# A minibinder against a CYTH domain-containing protein

The target was a CYTH domain-containing protein.

Target sequence: MTELSSDTAQQTLLQLYCREQTDQPLISRANLDIELYDSEAFLAWRETKRDFVIRDIESRVWVKSCPAGYITEVHFKADGTLTEYRLFDRFKTVGRWQLKDGLLHAEITKGDNRYEFAVVARADLNIHSAVEYKNGELHSYLKLVQAER

Starting minibinder sequence: MSEEEIEEIVEEILNEEDMQDSVVDVIAIGIEDLELLKGVLKVFKRYAKKNPSEKIKSLIKLAERLLEFAEK

Predicted structure:
Amino acid sequence: MTELSSDTAQQTLLQLYCREQTDQPLISRANLDIELYDSEAFLAWRETKRDFVIRDIESRVWVKSCPAGYITEVHFKADGTLTEYRLFDRFKTVGRWQLKDGLLHAEITKGDNRYEFAVVARADLNIHSAVEYKNGELHSYLKLVQAER
Amino acid sequence: MSEEEIEEIVEEILNEEDMQDSVVDVIAIGIEDLELLKGVLKVFKRYAKKNPSEKIKSLIKLAERLLEFAEK
Repeated sequence: MTELSSDTAQQTLLQLYCREQTDQPLISRANLDIELYDSEAFLAWRETKRDFVIRDIESRVWVKSCPAGYITEVHFKADGTLTEYRLFDRFKTVGRWQLKDGLLHAEITKGDNRYEFAVVARADLNIHSAVEYKNGELHSYLKLVQAER
Repeated sequence: MSEEEIEEIVEEILNEEDMQDSVVDVIAIGIEDLELLKGVLKVFKRYAKKNPSEKIKSLIKLAERLLEFAEK
């Protein structure tokens, strides 16, 4: 039996697995069944994903969407900062990002609110998914696309 | 592809309950078939004239941005 690691990357992968394989909302970290990490179904799902490398991130324009229907344009910069614009009204927010354990981690501050998300790359298309937290609480399932190749 | 076939695709996209699914569909079209994306955009604009919504306005802007990126 493979021993499971309880690090943040494994939890993010399990959250996305459960969300993408069922009609259920994102599951909080506390409610994850970590034994799924070694299941045949999870491993098959995981083969549809890949690790990000830094080149994937810096050279592309990104489009992010959430269930509420907001669409934003995101620019990840080499210095570890990001800018985000709502697609149609140019409202700008700023944040920071880093690549860790093959996942793209980002943090954005909007007024008194802090949003954090971790993005997992899809292997066959540049349409990726993420788990987002608002002020430390589970918030949204995100889709992010790398628009320019 | 005929305009009727493009209209069927557009209606399927617009009838999706989650906006995220509509966004993903438009992006997938733009990755796979840029000429189809142009046709889809044309139909979006025609439908928006008759029955505007925040959803279709957002999808139009998305399609326009995807076309801009592909042309660089």

All the structures and binding outcomes that follow were computed, and none was measured.

## Helices 2 and 4 of the binder

The first mutant, A28R+R65Q, was a poorer predicted binder than the starting design, our baseline. On the binder's helix 2, A28 had grazed the target's I127, while R65 on helix 4 had formed a salt bridge with the target's E73. Losing that charge pair or crowding position 28 could have hurt, but the mutant could not be placed reliably.

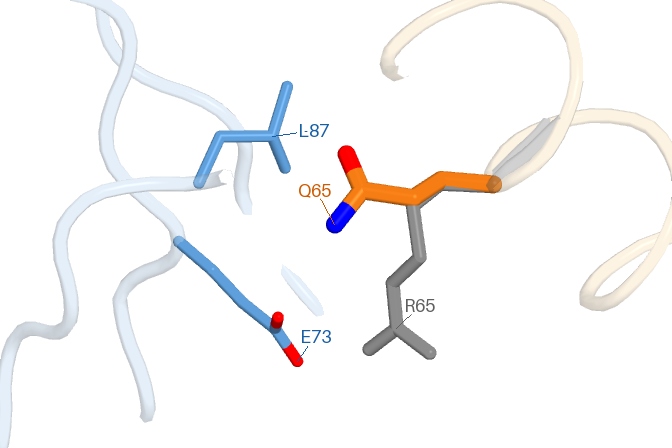
R65Q is laid onto the earlier pose near target E73 and L87, with the old side chain gray, the new one orange and target residues blue. Throughout, dashed lines are the polar contacts of just the one model drawn; some don't hold up in repeat predictions, and the text doesn't count them.

With A28I+E32V, predicted affinity was lower. Both substitutions put branched hydrophobic side chains where helix 2 had only brushed the target's I127 and L125. The binding mode became uncertain, leaving no new contacts to interpret.

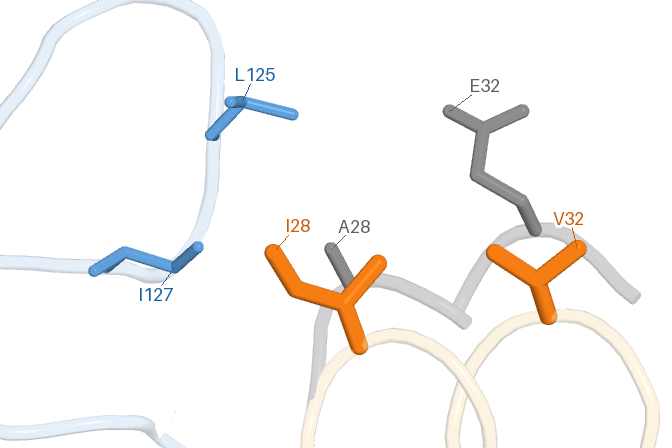
A28I+E32V is shown beside target L125 and I127.

E32I+K61E was predicted to be deleterious, again without a dependable pose. Besides making position 32 hydrophobic, it reversed the charge of helix 4's K61, which had rested against the target's F88 and hydrogen-bonded to its backbone. Glutamate cannot ordinarily donate that bond, which may have contributed.

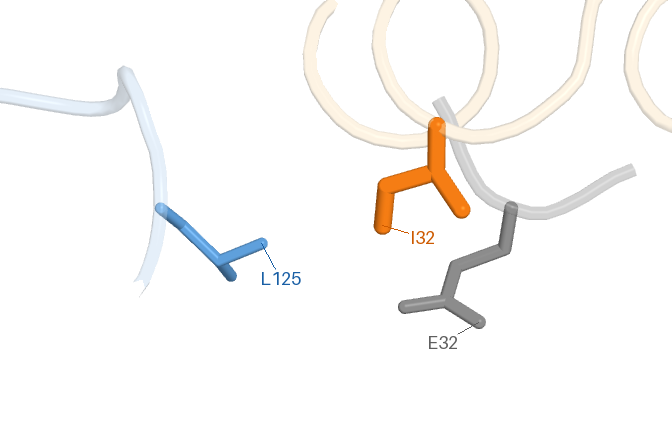
E32I is shown near target L125.

## Helix 2 against the target's strands

I27A gave a better predicted binder and became the baseline. Isoleucine had lain against the target's V145, and alanine kept that contact. Because this substitution came alone, we can infer that a methyl group sufficed, perhaps letting helix 2 sit more comfortably on the strand.

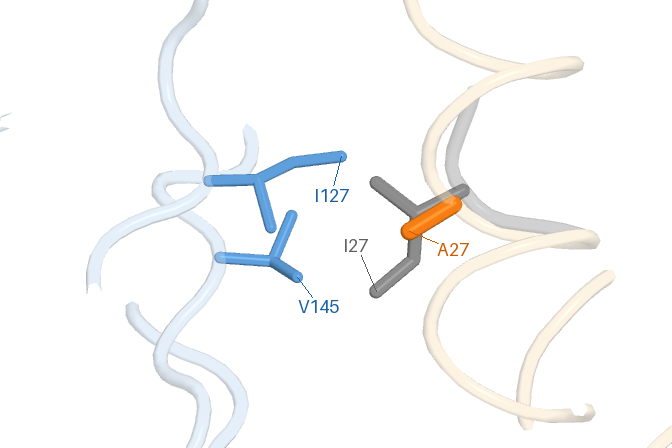
I27A is shown with target I127 and V145.

The modelled interface deteriorated with V24Q. Valine had nestled against the target's I127 and K143, whereas glutamine kept I127 and hydrogen-bonded to K143. The new bond apparently did not repay the cost of fitting a longer, polar side chain there.

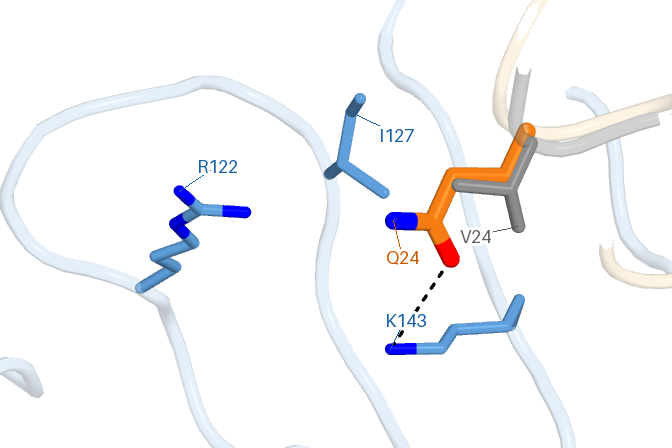
V24Q is shown among target R122, I127 and K143.

A28S+I31G lowered predicted affinity. Serine, like alanine, only skimmed the target's I127. Glycine gave up the contact between the binder's I31 and that same residue, and just reached the target's E148. The whole pose shifted, making the two effects hard to separate.

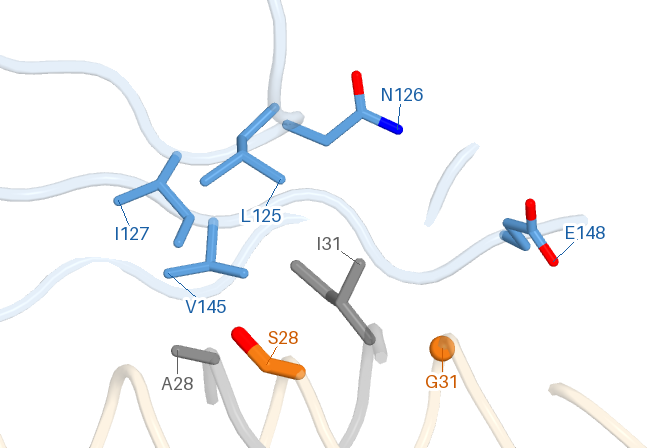
A28S+I31G is shown with target L125, N126, I127, V145 and E148.

## The target's F88 loop and S65 strand

K57M+S58V, on helix 4, was predicted to be neutral, so the baseline stayed. Position 57 still grazed the target's F88 and position 58 still leaned on it, while the binder's Q20 lost some packing against the target's S65. Extra hydrophobicity brought no evident net gain.

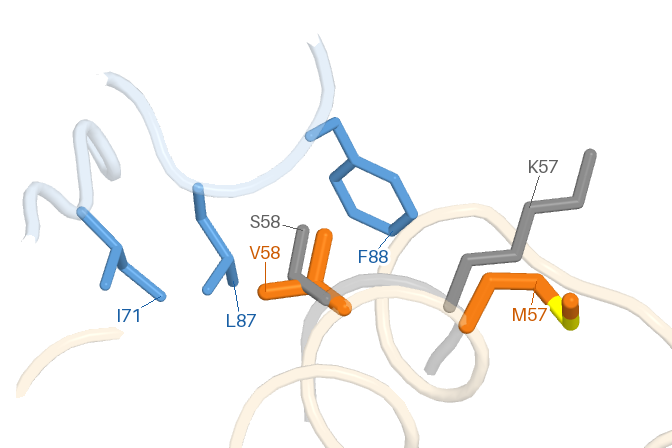
K57M+S58V is shown near target I71, L87 and F88.

Q20N+F69Y was a poorer predicted binder. On helix 2, Q20 had hydrogen-bonded to the target's backbone at S65 and Y141. The shorter asparagine bonded to S65 but no longer to Y141. On helix 4, tyrosine retained phenylalanine's contacts with the target's V61 and A147 and added a hydrogen bond to E73. Glutamine's reach may have mattered more, though neither substitution was tested alone.

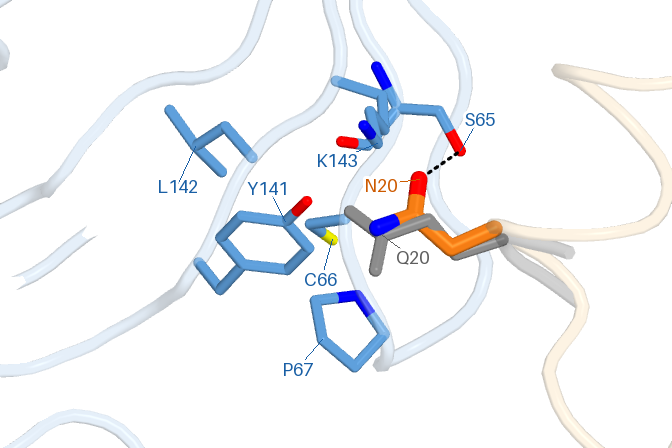
Q20N is shown with target S65, C66, P67, Y141, L142 and K143.

## Across the face of the target's sheet

Predicted affinity was much lower for A27Q+R65K, and its placement was uncertain. Glutamine brought bulk and polarity to the small contact with the target's V145. Lysine kept the charge that had paired with the target's E73, but lacked arginine's reach and forked hydrogen-bonding group. Either could have been responsible.

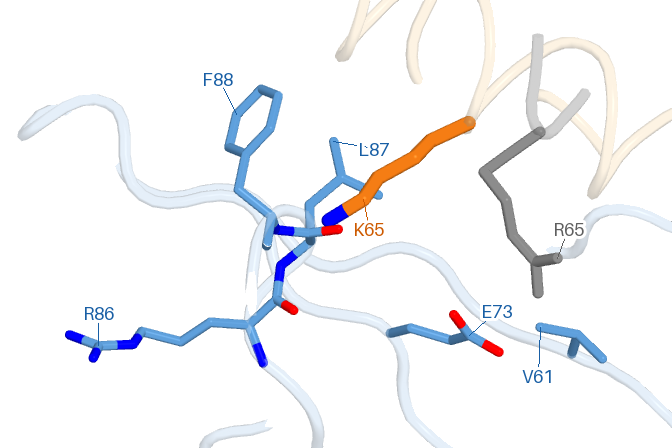
R65K is laid onto the earlier pose among target V61, E73, R86, L87 and F88.

I31P+F69I was predicted to be strongly deleterious and yielded no trustworthy pose. The binder's I31 had contacted the target's I127, and F69 its V61 and A147. Proline lacks a backbone amide hydrogen and may have distorted helix 2, while isoleucine, branched near the backbone, may have fitted poorly on helix 4.

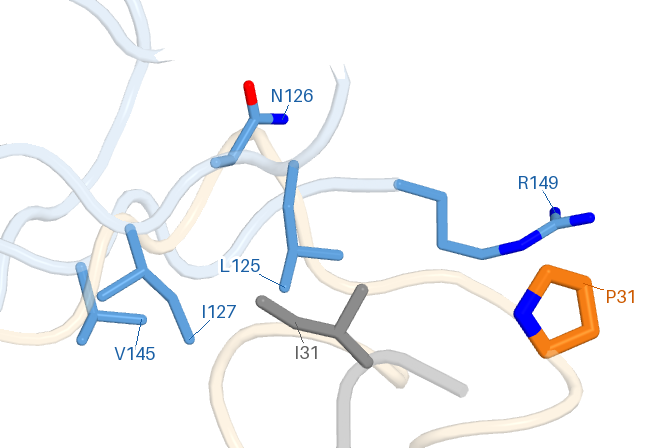
I31P is laid onto the earlier pose near target L125, N126, I127, V145 and R149.

V24E+L62Y made the modelled interface deteriorate. Glutamate stayed against the target's I127 and formed a salt bridge with K143, while tyrosine on helix 4 kept leucine's contact with the target's V63. As with V24Q, a long polar residue at 24 found a partner without an overall gain, although tyrosine's bulk could also have counted.

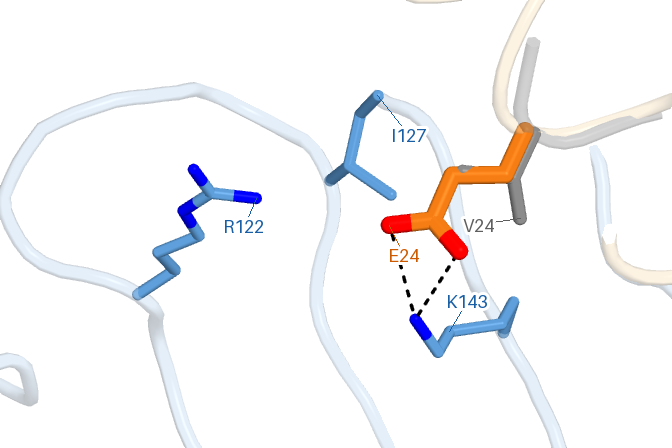
V24E is shown with target R122, I127 and K143.

M19R+L62E was a far poorer predicted binder, with no reliable docking arrangement. On helix 2, M19 had touched the target's G69, and on helix 4, L62 had covered its V63. Both hydrophobic residues became charged, and burying a carboxylate against valine would plausibly be costly.

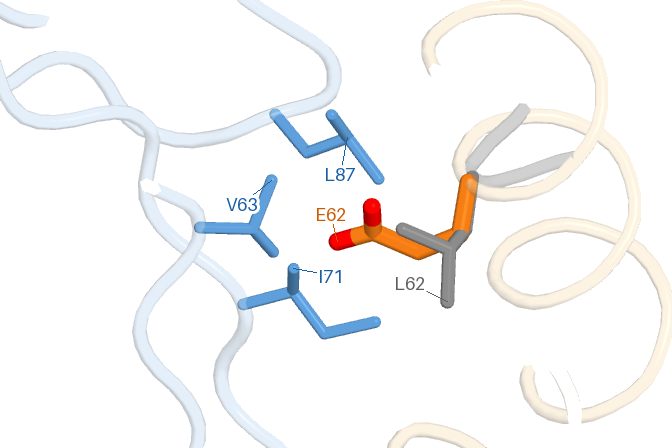
L62E is laid onto the earlier pose beside target V63, I71 and L87.

## The target's L125 loop and C-terminal stretch

The modelled interface improved with E32Q+F69L, which joined I27A in the baseline. Where glutamate had just brushed the target's L125, neutral glutamine settled against it. Leucine kept the contact with the target's V61 but released A147. Removing a charge beside a hydrophobic residue may have helped, as may a less bulky side chain at 69.

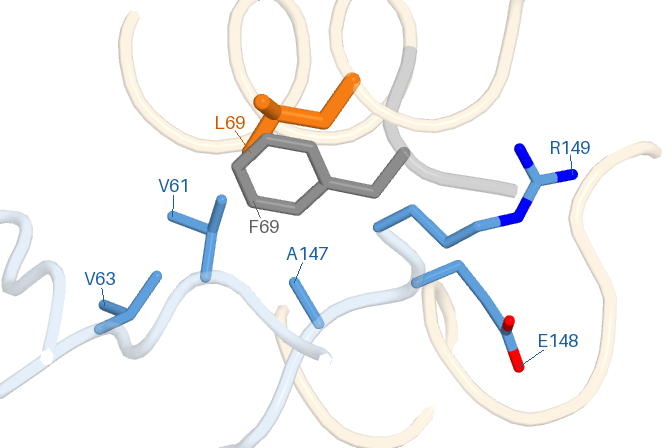
F69L is shown with target V61, V63, A147, E148 and R149.

V23G+Q32Y sent predicted affinity sharply lower. Tyrosine kept the contact with the target's L125 and hydrogen-bonded to its N126 backbone, while the binder's I31 traded L125 for Q146. On helix 2, V23 had lain against the target's S65 and I71, but glycine hardly reached I71. That lost packing, along with glycine's flexibility, may have outweighed the new bond.

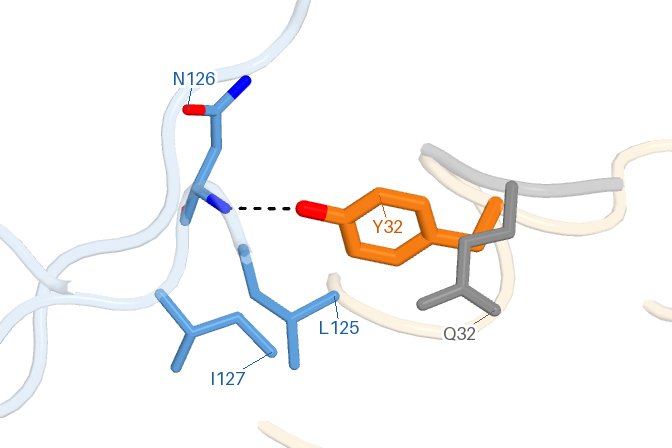
Q32Y is shown beside target L125, N126 and I127.

E16A+I31G+S58T was predicted to be beneficial, and all three substitutions were carried forward. The binder's loop position 16 had no lasting target contact before or after, and threonine at 58 stayed against the target's F88. Glycine surrendered I31's contacts with the target's L125, N126 and V145, and lay lightly along Q146, A147 and E148.

Elsewhere, the binder's V24, A27 and A28 gained contacts with the target's V145, V63 and I127, respectively, while M19 left G69 and Q32 left L125. Helix 2 seems to have reseated itself. Since I31G had earlier appeared in a poorer predicted binder, its effect probably depended on the accompanying residues.

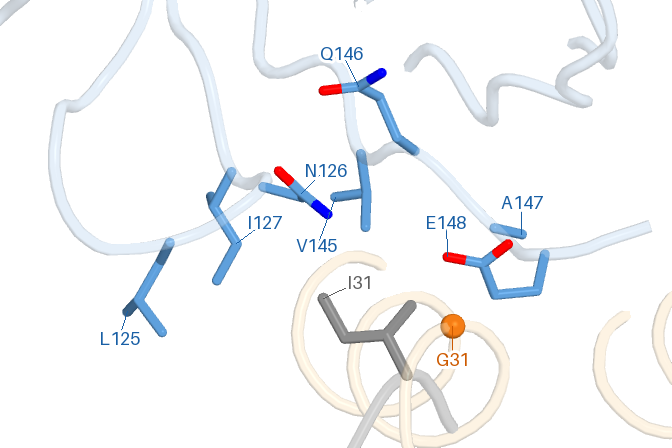
I31G is shown with target L125, N126, I127, V145, Q146, A147 and E148.

## Helix 2 beside the target's I127

V24A+G30A had higher predicted affinity and became the baseline. Alanine at 24 kept only the target's I127, letting go of K143 and V145, and position 30 went from grazing the target's E148 to grazing A147. Meanwhile the binder's D21 formed a salt bridge with K143, Q20 packed against Y141, and L66 met V63. A smaller residue at 24 may have made room for these contacts, and alanine at 30 may have steadied the helix.

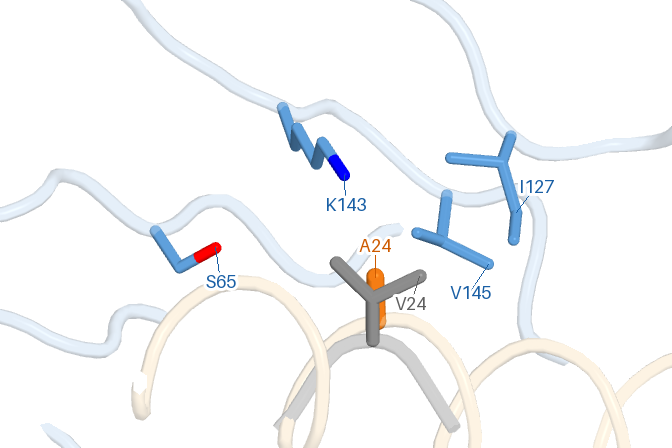
V24A is shown with target S65, I127, K143 and V145.

V10A+A28S was a better predicted binder, and both substitutions were kept. Position 10, on helix 1, made no steady target contact in either form. Serine preserved alanine's contact with the target's I127 and added hydrogen bonding to N126, including a backbone interaction. It had not done so in A28S+I31G, which suggests that the intervening changes had brought this partner within reach, though V10A may also have contributed.

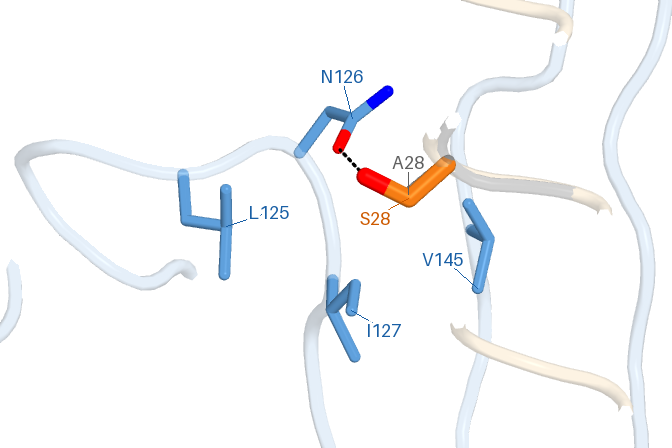
A28S is shown with target L125, N126, I127 and V145.

## What this target wants from a binder

That last mutant was the best overall, a far better predicted binder than the starting design, with a confidently modelled interface. It carried V10A+E16A+V24A+I27A+A28S+G30A+I31G+E32Q+S58T+F69L.

Final sequence: MSEEEIEEIAEEILNAEDMQDSVADVASIAGQDLELLKGVLKVFKRYAKKNPSEKIKTLIKLAERLLELAEK

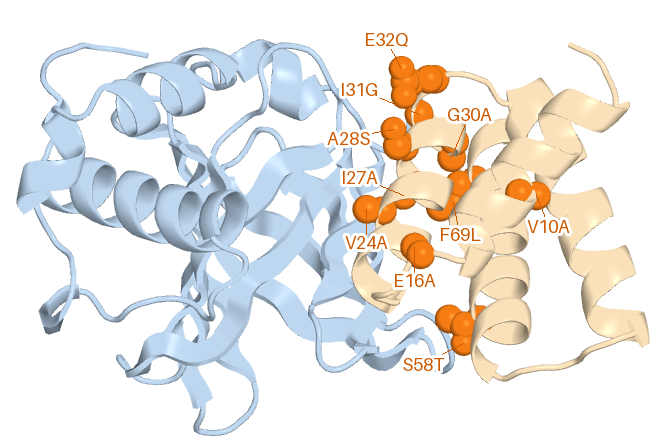
The final complex is shown with the target pale blue, the binder pale orange and the side chains that differ from the start as orange spheres.

The predictions favored small residues on the binder's helix 2, with alanine at 24 against the target's I127 and at 27 against its V63 and V145. In that setting they also favored serine at 28 and glycine at 31, which hydrogen-bonded to the target's N126 and A147, respectively. Only I27A was isolated as a gain.

Around these, the best model used the binder's Q20 to reach the target's backbone at S65 and Y141, D21 to pair with K143, V23 to cover S65 and I71, and Q32 to meet N126 and R149. On helix 4, it placed T58 and K61 against the target's F88, leucines at 62, 66 and 69 over the hydrophobic patch at V61 and V63, and R65 in a salt bridge with E73.

The predictions argued against long polar residues at 24, even when these made new bonds. More tentatively, because the substitutions came in pairs, they disfavored large residues at 27 and 28, glycine at 23, proline at 31, acidic residues at 61 and 62, and replacing Q20 or R65.